# Mutating a minibinder against a Massilia NusB/RsmB/TIM44 domain-containing protein

The starting design was a 93-residue helical minibinder that laid its second and third helices against a NusB/RsmB/TIM44 domain-containing protein from Massilia.

Target sequence: MMHSRAESDLGRVQSLRLVLYRILFTHEVTDFAGLAQTQASLIRADHDDETLERIAAALAWATNRPNFDYKSLLPYLPHSSARLYDYLCKLARALGVA

Starting design: SMSVEEQLEEILKAIEVVRRLKAESERYTKSVVWVINQILIVLEEIEEILRSGEGDEEKVRLYKGIAKDLLELLVDLDPDFEEVAERLRRKLQ

Folding the sequences together gives this model.
């Protein structure tokens, strides 16, 4: 019944920021397919099941929202919101979310 | 308002605090440990910029912002870090 309140406070925004921080220093990367595969493996290794579930939910949410301003989540990113959307979709597929 | 040397002193204190947290990593979840490690990496980047003598204040400000964002994530993952995160934020001013 009340499981959502008892979970970690890591919401959608923070889950997406956690994911996007991992690619902060990738300004020279032009093909996100390989990056998403590598990052999916690292994300599985670096996070507990509860955090992985929140990341998955945030990615599922994002894959249906190409017009969301993803750059606003972490303005330091060297990528446009459109490129970030593309990356998040590839990451969702690599993690088996979409 | 702070000189480069004063900023460097505060950053070195922050690094020491984070290294102590990292030394106790077996107490924490994987996600907490990962965030602690990222904070340390970013702080060490700030130290390197400050020691370079190039005076790249914009890059220091950027990396301090990244460190503050990571501290927010740390507290979201585990509220028990709130006090130490606040102490670290003050060193990043």
């Amino acid at each position: 019944m009340m499981h959502s309140r008892a979970e970690s406070d890591l919401g959608r925004v923070q889950s997406l920021r956690l994911v996007l921080y991992r690619i902060l220093f990738t300004h020279e990367v032009t093909d996100f397919a390989g990056l998403a595969q590598t990052q999916a493996s690292l994300i599985r290794a670096d996070h507990d099941d509860e955090t992985l579930e929140r990341i998955a939910a945030a990615l599922a949410w994002a894959t249906n929202r190409p017009n969301f301003d993803y750059k606003s989540l972490l303005p330091y990113l060297p990528h446009s919101s459109a490129r970030l959307y593309d990356y998040l979709c590839k990451l969702a597929r690599a993690l088996g979310v979409a | 308002s702070m000189s480069v040397e004063e900023q460097l002193e505060e950053i070195l204190k922050a690094i020491e605090v984070v290294r102590r947290l990292k030394a106790e990593s077996e107490r924490y979840t994987k996600s907490v440990v990962w965030v602690i490690n990222q904070i340390l990496i970013v702080l060490e980047e700030i130290e390197e910029i400050l020691r370079s003598g190039e005076g790249d204040e914009e890059k220091v400000r950027l990396y301090k912002g990244i460190a503050k964002d990571l501290l927010e994530l740390l507290v979201d993952l585990d509220p028990d870090f709130e006090e130490v995160a606040e102490r670290l934020r003050r060193k990043l001013q």

On binder helix 2, W34 sat among target L18, Y21, R22, D46 and H47, while K30 and S31 engaged the target's H47–D48 loop. Helix 3 ran from target F25 and Y76, past Y21 and R17, to Q14 and L10. All structures were modeled, and every binding outcome was a prediction from those models rather than a measurement. The best design so far served as each trial's baseline.

## 1. E72T

Binder E72 formed a salt bridge with target R17. Replacing it with threonine left predicted affinity about the same, and the baseline stood. T72 only grazed target Q14, suggesting that the bridge contributed little.

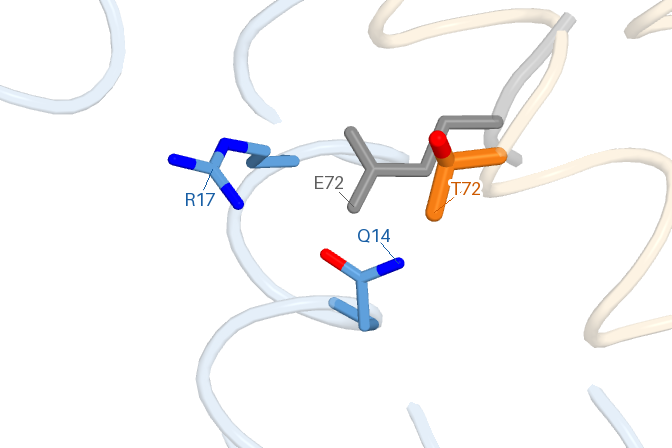
E72T near target Q14 and R17, with the old side chain gray, the new one orange and target residues blue. In every panel, a dashed line is a polar contact in that particular model; some don't hold up in repeat predictions, and the text doesn't count them.

## 2. L62G/D76A

On helix 3, L62 rested against target Y76, and D76 hydrogen-bonded to target Q14. The predicted effect was positive, and both mutations were kept. The smaller residues made only glancing contacts, binder I66 and D69 lost touch with target Y76, and binder Q38 gained a hydrogen bond to the target Y21 backbone. Less bulk may have let the helices resettle, but neither mutation was tested alone.

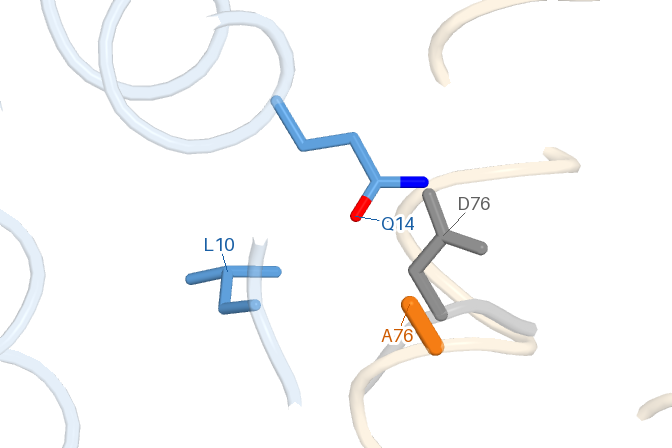
D76A beside target L10 and Q14.

## 3. V42F/E45V/L77N

Binder V42 brushed target L24, E45 lay against target F25, and L77 skimmed target L10 and T51. Together, the mutations were expected to reduce affinity sharply and were discarded. F42 reached target L24 and F25, but V45 had no stable partner, N77 made little contact, and binder I41 lost target F25. Crowding by phenylalanine or the loss of a nonpolar leucine could have been responsible.

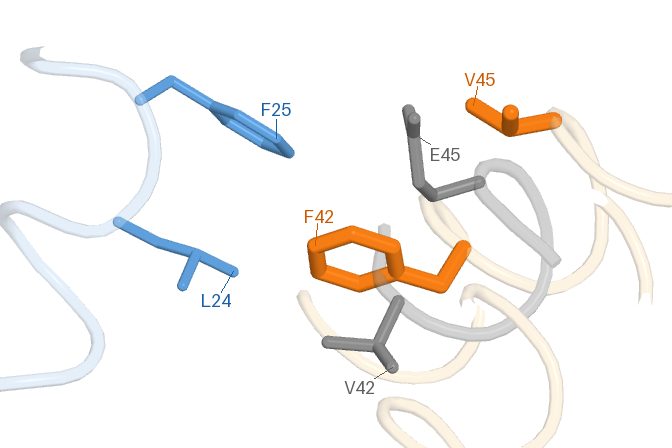
V42F/E45V with target L24 and F25.

## 4. E58I

The backbone of binder E58 hydrogen-bonded to target Y76. Isoleucine had a neutral predicted effect and was not retained. It made no lasting target contact, so that bond appeared dispensable.

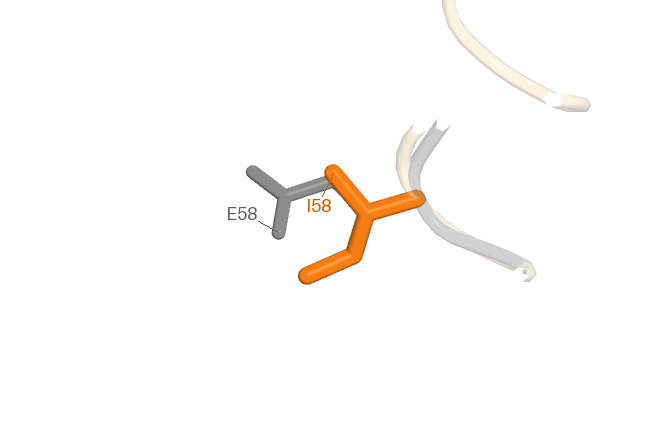
E58I, with the old binder overlaid on the new pose and no target residue nearby.

## 5. D69L

Binder D69 formed a salt bridge with target R17 and a hydrogen bond with target Y21. Leucine was expected to enhance affinity and entered the baseline. L69 lay against target R17 and L74, probably suiting the leucine and the nonpolar stem of the arginine. Binder K30, W34 and Q38 also formed new hydrogen bonds, although I41 and E45 lost contact with target F25.

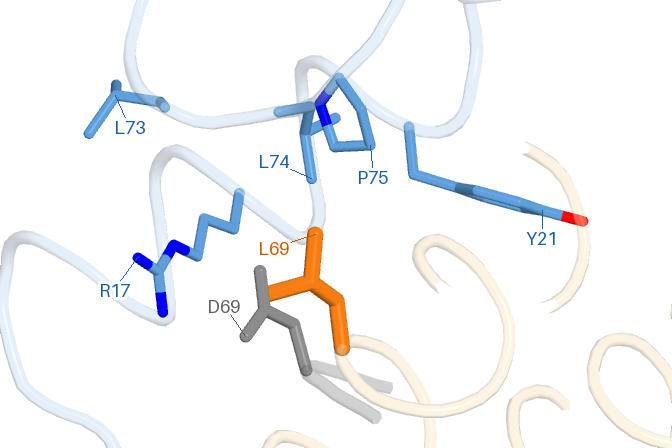
D69L among target R17, Y21, L73, L74 and P75.

## 6. E72L/L73F/A76E

Binder E72 paired with target R17, binder L73 touched target Q14 and L18, and A76 met target L10. The predicted effect was strongly negative, so the baseline held. The pose shifted, L72 could not bridge to target R17, F73 retained only target L18, and E76 paired with target R54. Added bulk or the new charge pair may have displaced helix 3.

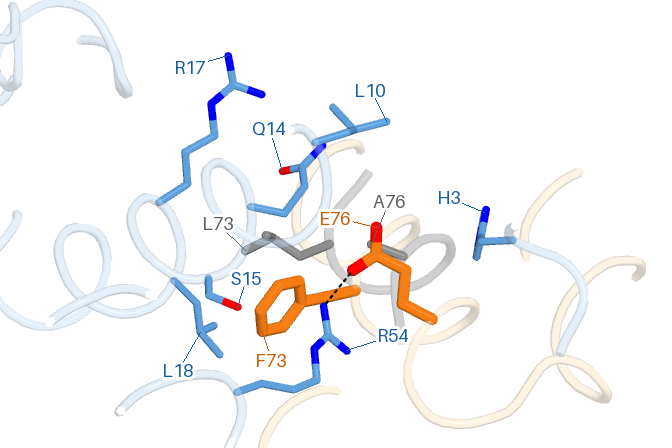
L73F/A76E near target L10, Q14, R17, L18 and R54.

## 7. K91H

K91, on binder helix 4, had no persistent target contact. Predicted binding was essentially unchanged, and the mutation was dropped. Histidine likewise stayed off the interface.

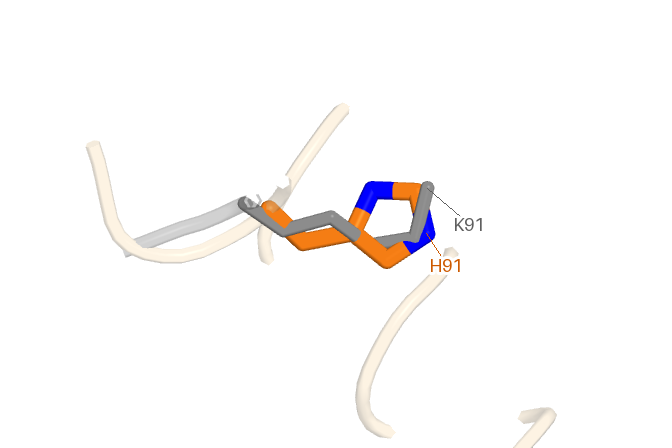
K91H, with no target residue close enough to show.

## 8. L73D

Binder L73 still leaned on target Q14 and L18. Aspartate had a positive predicted effect and was carried forward. D73 kept the contact with target Q14 while adding a salt bridge to R17 and a hydrogen bond to Y21. The backbones of binder L69 and L70 also bonded to that tyrosine, which binder Q38 released. The target's R17 and Y21 apparently accommodated a carboxylate better from binder position 73 than from 69.

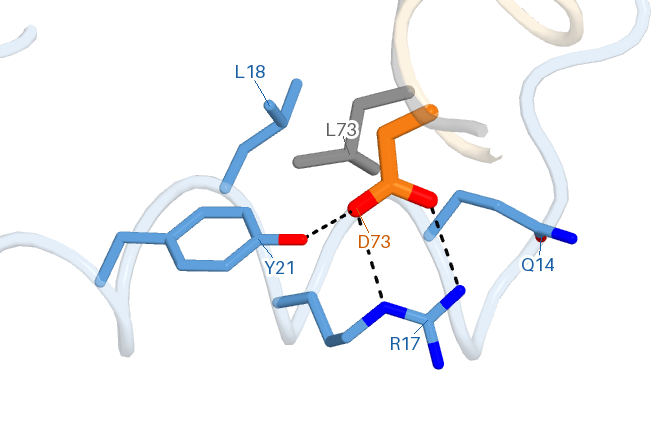
L73D with target Q14, R17, L18 and Y21.

## 9. G65Q

Binder G65 lay just within reach of target Y76. Glutamine made no appreciable difference to predicted affinity and was set aside. It touched target P75, a contact that seemed insufficient by itself.

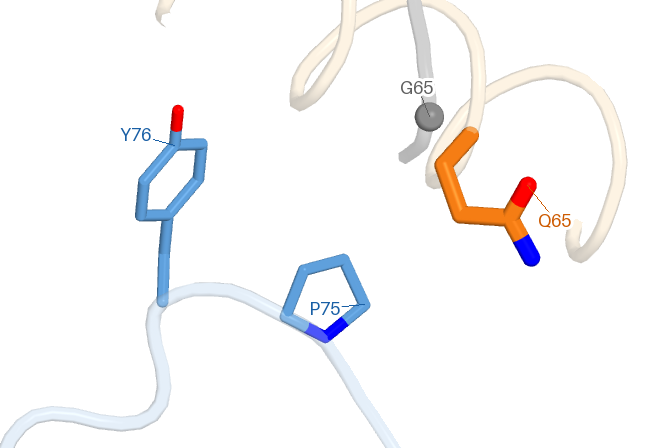
G65Q beside target P75 and Y76.

## 10. I39A

I39, on binder helix 2, lacked a stable target partner. The predicted effect was neutral, leaving the baseline in place. A39 also found no partner, and renewed contact between binder Q38 and target Y21 brought no evident benefit.

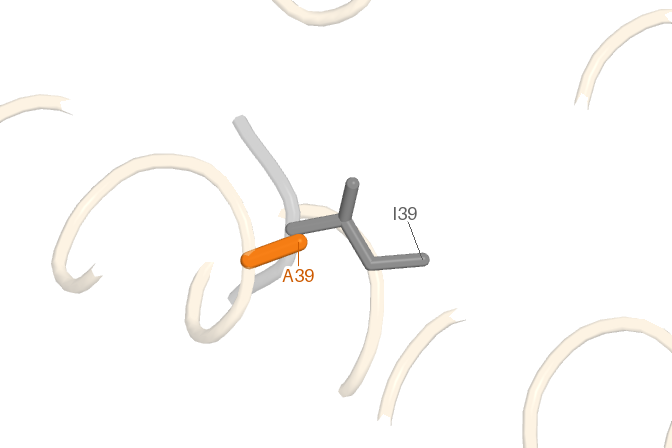
I39A, with no target residue in range.

## 11. E24Q

Binder E24 sat on helix 1, clear of the target. Removing its charge was expected to leave affinity much as it was, and the mutation was not adopted. Q24 remained outside the interface.

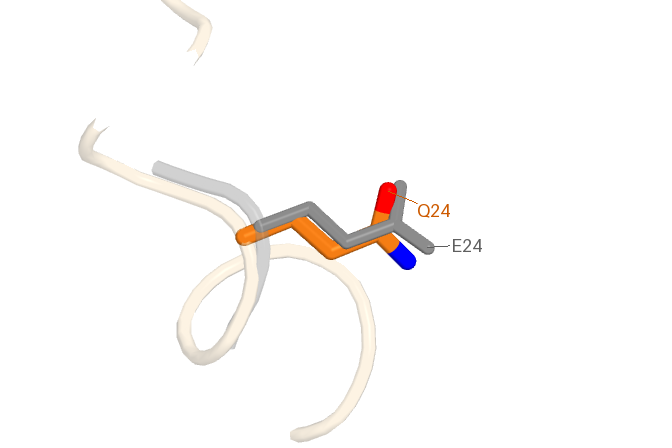
E24Q, with no target residue nearby.

## 12. E45V/G65H/I66T

Binder E45 by now had no steady partner, G65 grazed target Y76, and I66 contacted target Y21, L24 and Y76. The combination was expected to enhance affinity and became the baseline. V45 met target F25, H65 met target P75, and T66 fitted against target Y21, L24 and L74. Binder I41, Y63 and L69 gained contacts with target F25, Y76 and L74, respectively.

Broader coverage of this nonpolar surface probably helped, though no mutation could be credited individually. E45V had also appeared in trial 3 without reaching F25, so its role seemed to depend on its neighbors.

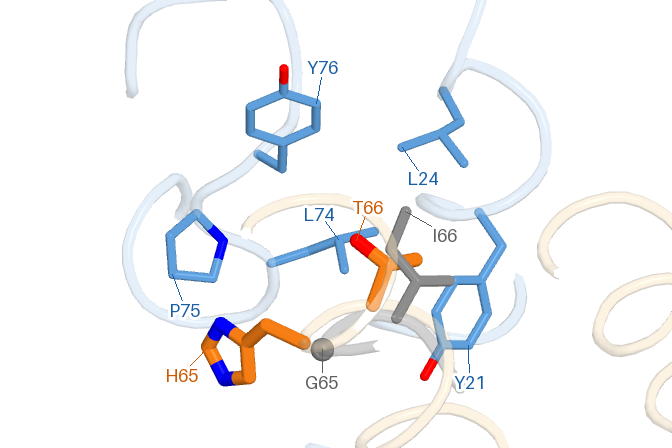
G65H/I66T with target Y21, L24, L74, P75 and Y76.

## 13. D80W

D80, on binder helix 4, made no sustained target contact. Predicted affinity held level with tryptophan, and the baseline was unchanged. Even this large ring found no stable purchase on the target.

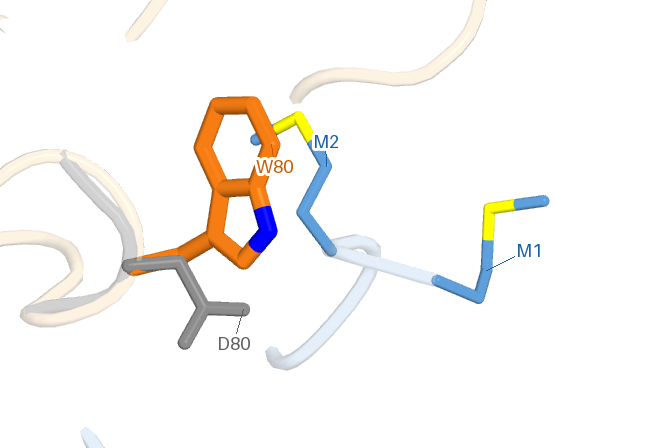
D80W near target M1 and M2.

## 14. G62L/D73M/A76D

Binder G62 brushed target Y76, D73 bonded to target R17 and Y21, and A76 touched target L10. The predicted effect was negative, and the set was rejected. L62 reached target P75 and Y76, M73 lay against target R17 and L18, and D76 formed a salt bridge with target R54. These gains may not have offset losing the polar bonds of D73 and the contacts of binder I41 and V45 with target F25.

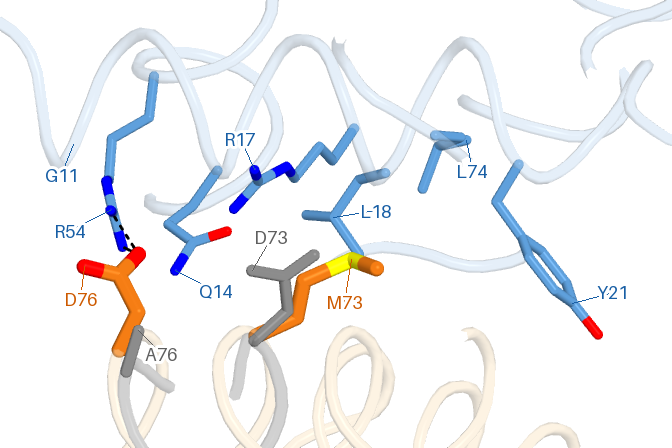
D73M/A76D near target Q14, R17, L18, Y21 and R54.

## 15. H65E/D73I

Binder H65 rested on target P75, while D73 engaged target Q14, R17 and Y21. This pair was expected to reduce affinity and was not kept. E65 still touched target P75, and I73 contacted target Q14, R17 and L18 without polar bonds. The pose shifted, and binder I41 and V45 again left target F25. Losing the D73 carboxylate was a plausible cause, consistent with trial 8, although H65E may have contributed.

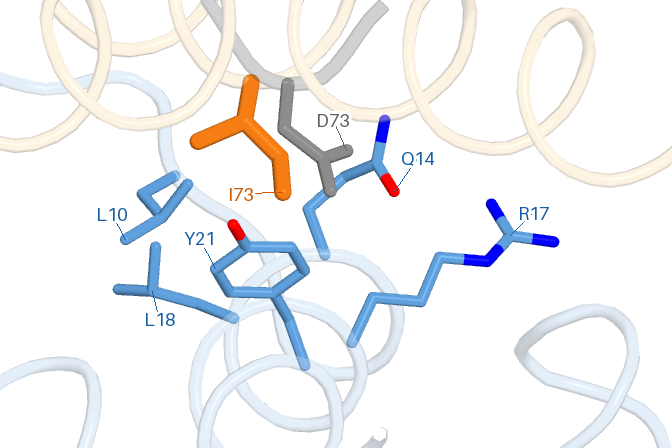
D73I with target L10, Q14, R17, L18 and Y21.

## 16. P79F

Binder P79, on helix 4, had no regular target partner. Phenylalanine was predicted to bind about equally well and was left out. F79 formed no lasting contact, and the loss of a hydrogen bond from binder K30 to the target A45 backbone had no apparent cost.

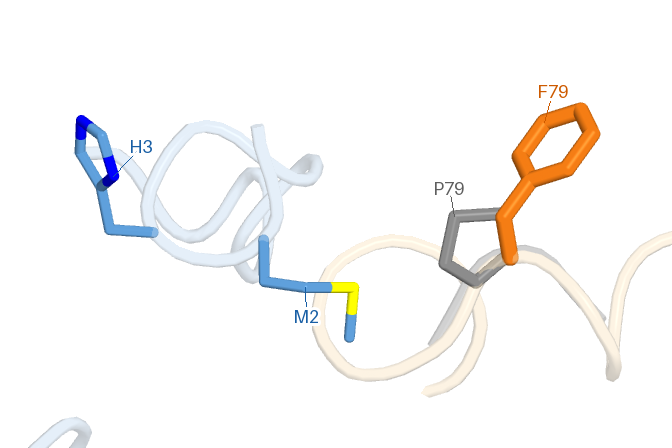
P79F near target M2 and H3.

## The final design and the target's preferences

The best design came from trial 12 and carried E45V/L62G/G65H/I66T/D69L/L73D/D76A. Its predicted binding was far better than that of the starting design, and its interface was modeled with confidence.

Final design: SMSVEEQLEEILKAIEVVRRLKAESERYTKSVVWVINQILIVLEVIEEILRSGEGDEEKVRGYKHTAKLLLEDLVALDPDFEEVAERLRRKLQ

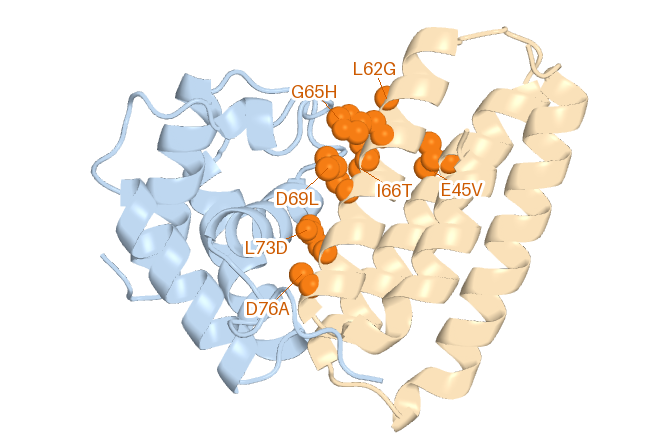
The final complex, with the target pale blue, the binder pale orange and side chains that differ from the start as orange spheres.

The predictions favored aspartate at binder position 73, facing target R17 and Y21, and leucine at 69, against target R17 and L74. Each was supported by a single mutation. Evidence from combinations favored small residues at binder positions 62 and 76, and valine, histidine and threonine at 45, 65 and 66, covering the nonpolar surface around target L24, F25, L74 and P75. Binder K30, S31 and aromatic W34 held the region around target H47, while I41, Y63 and L70 supplied further packing, although none was varied.

The predictions disfavored designs with hydrophobic residues in place of D73, combinations with an acidic residue at binder position 76, and the set containing F42 and N77. Mutations away from the interface offered no predicted gain.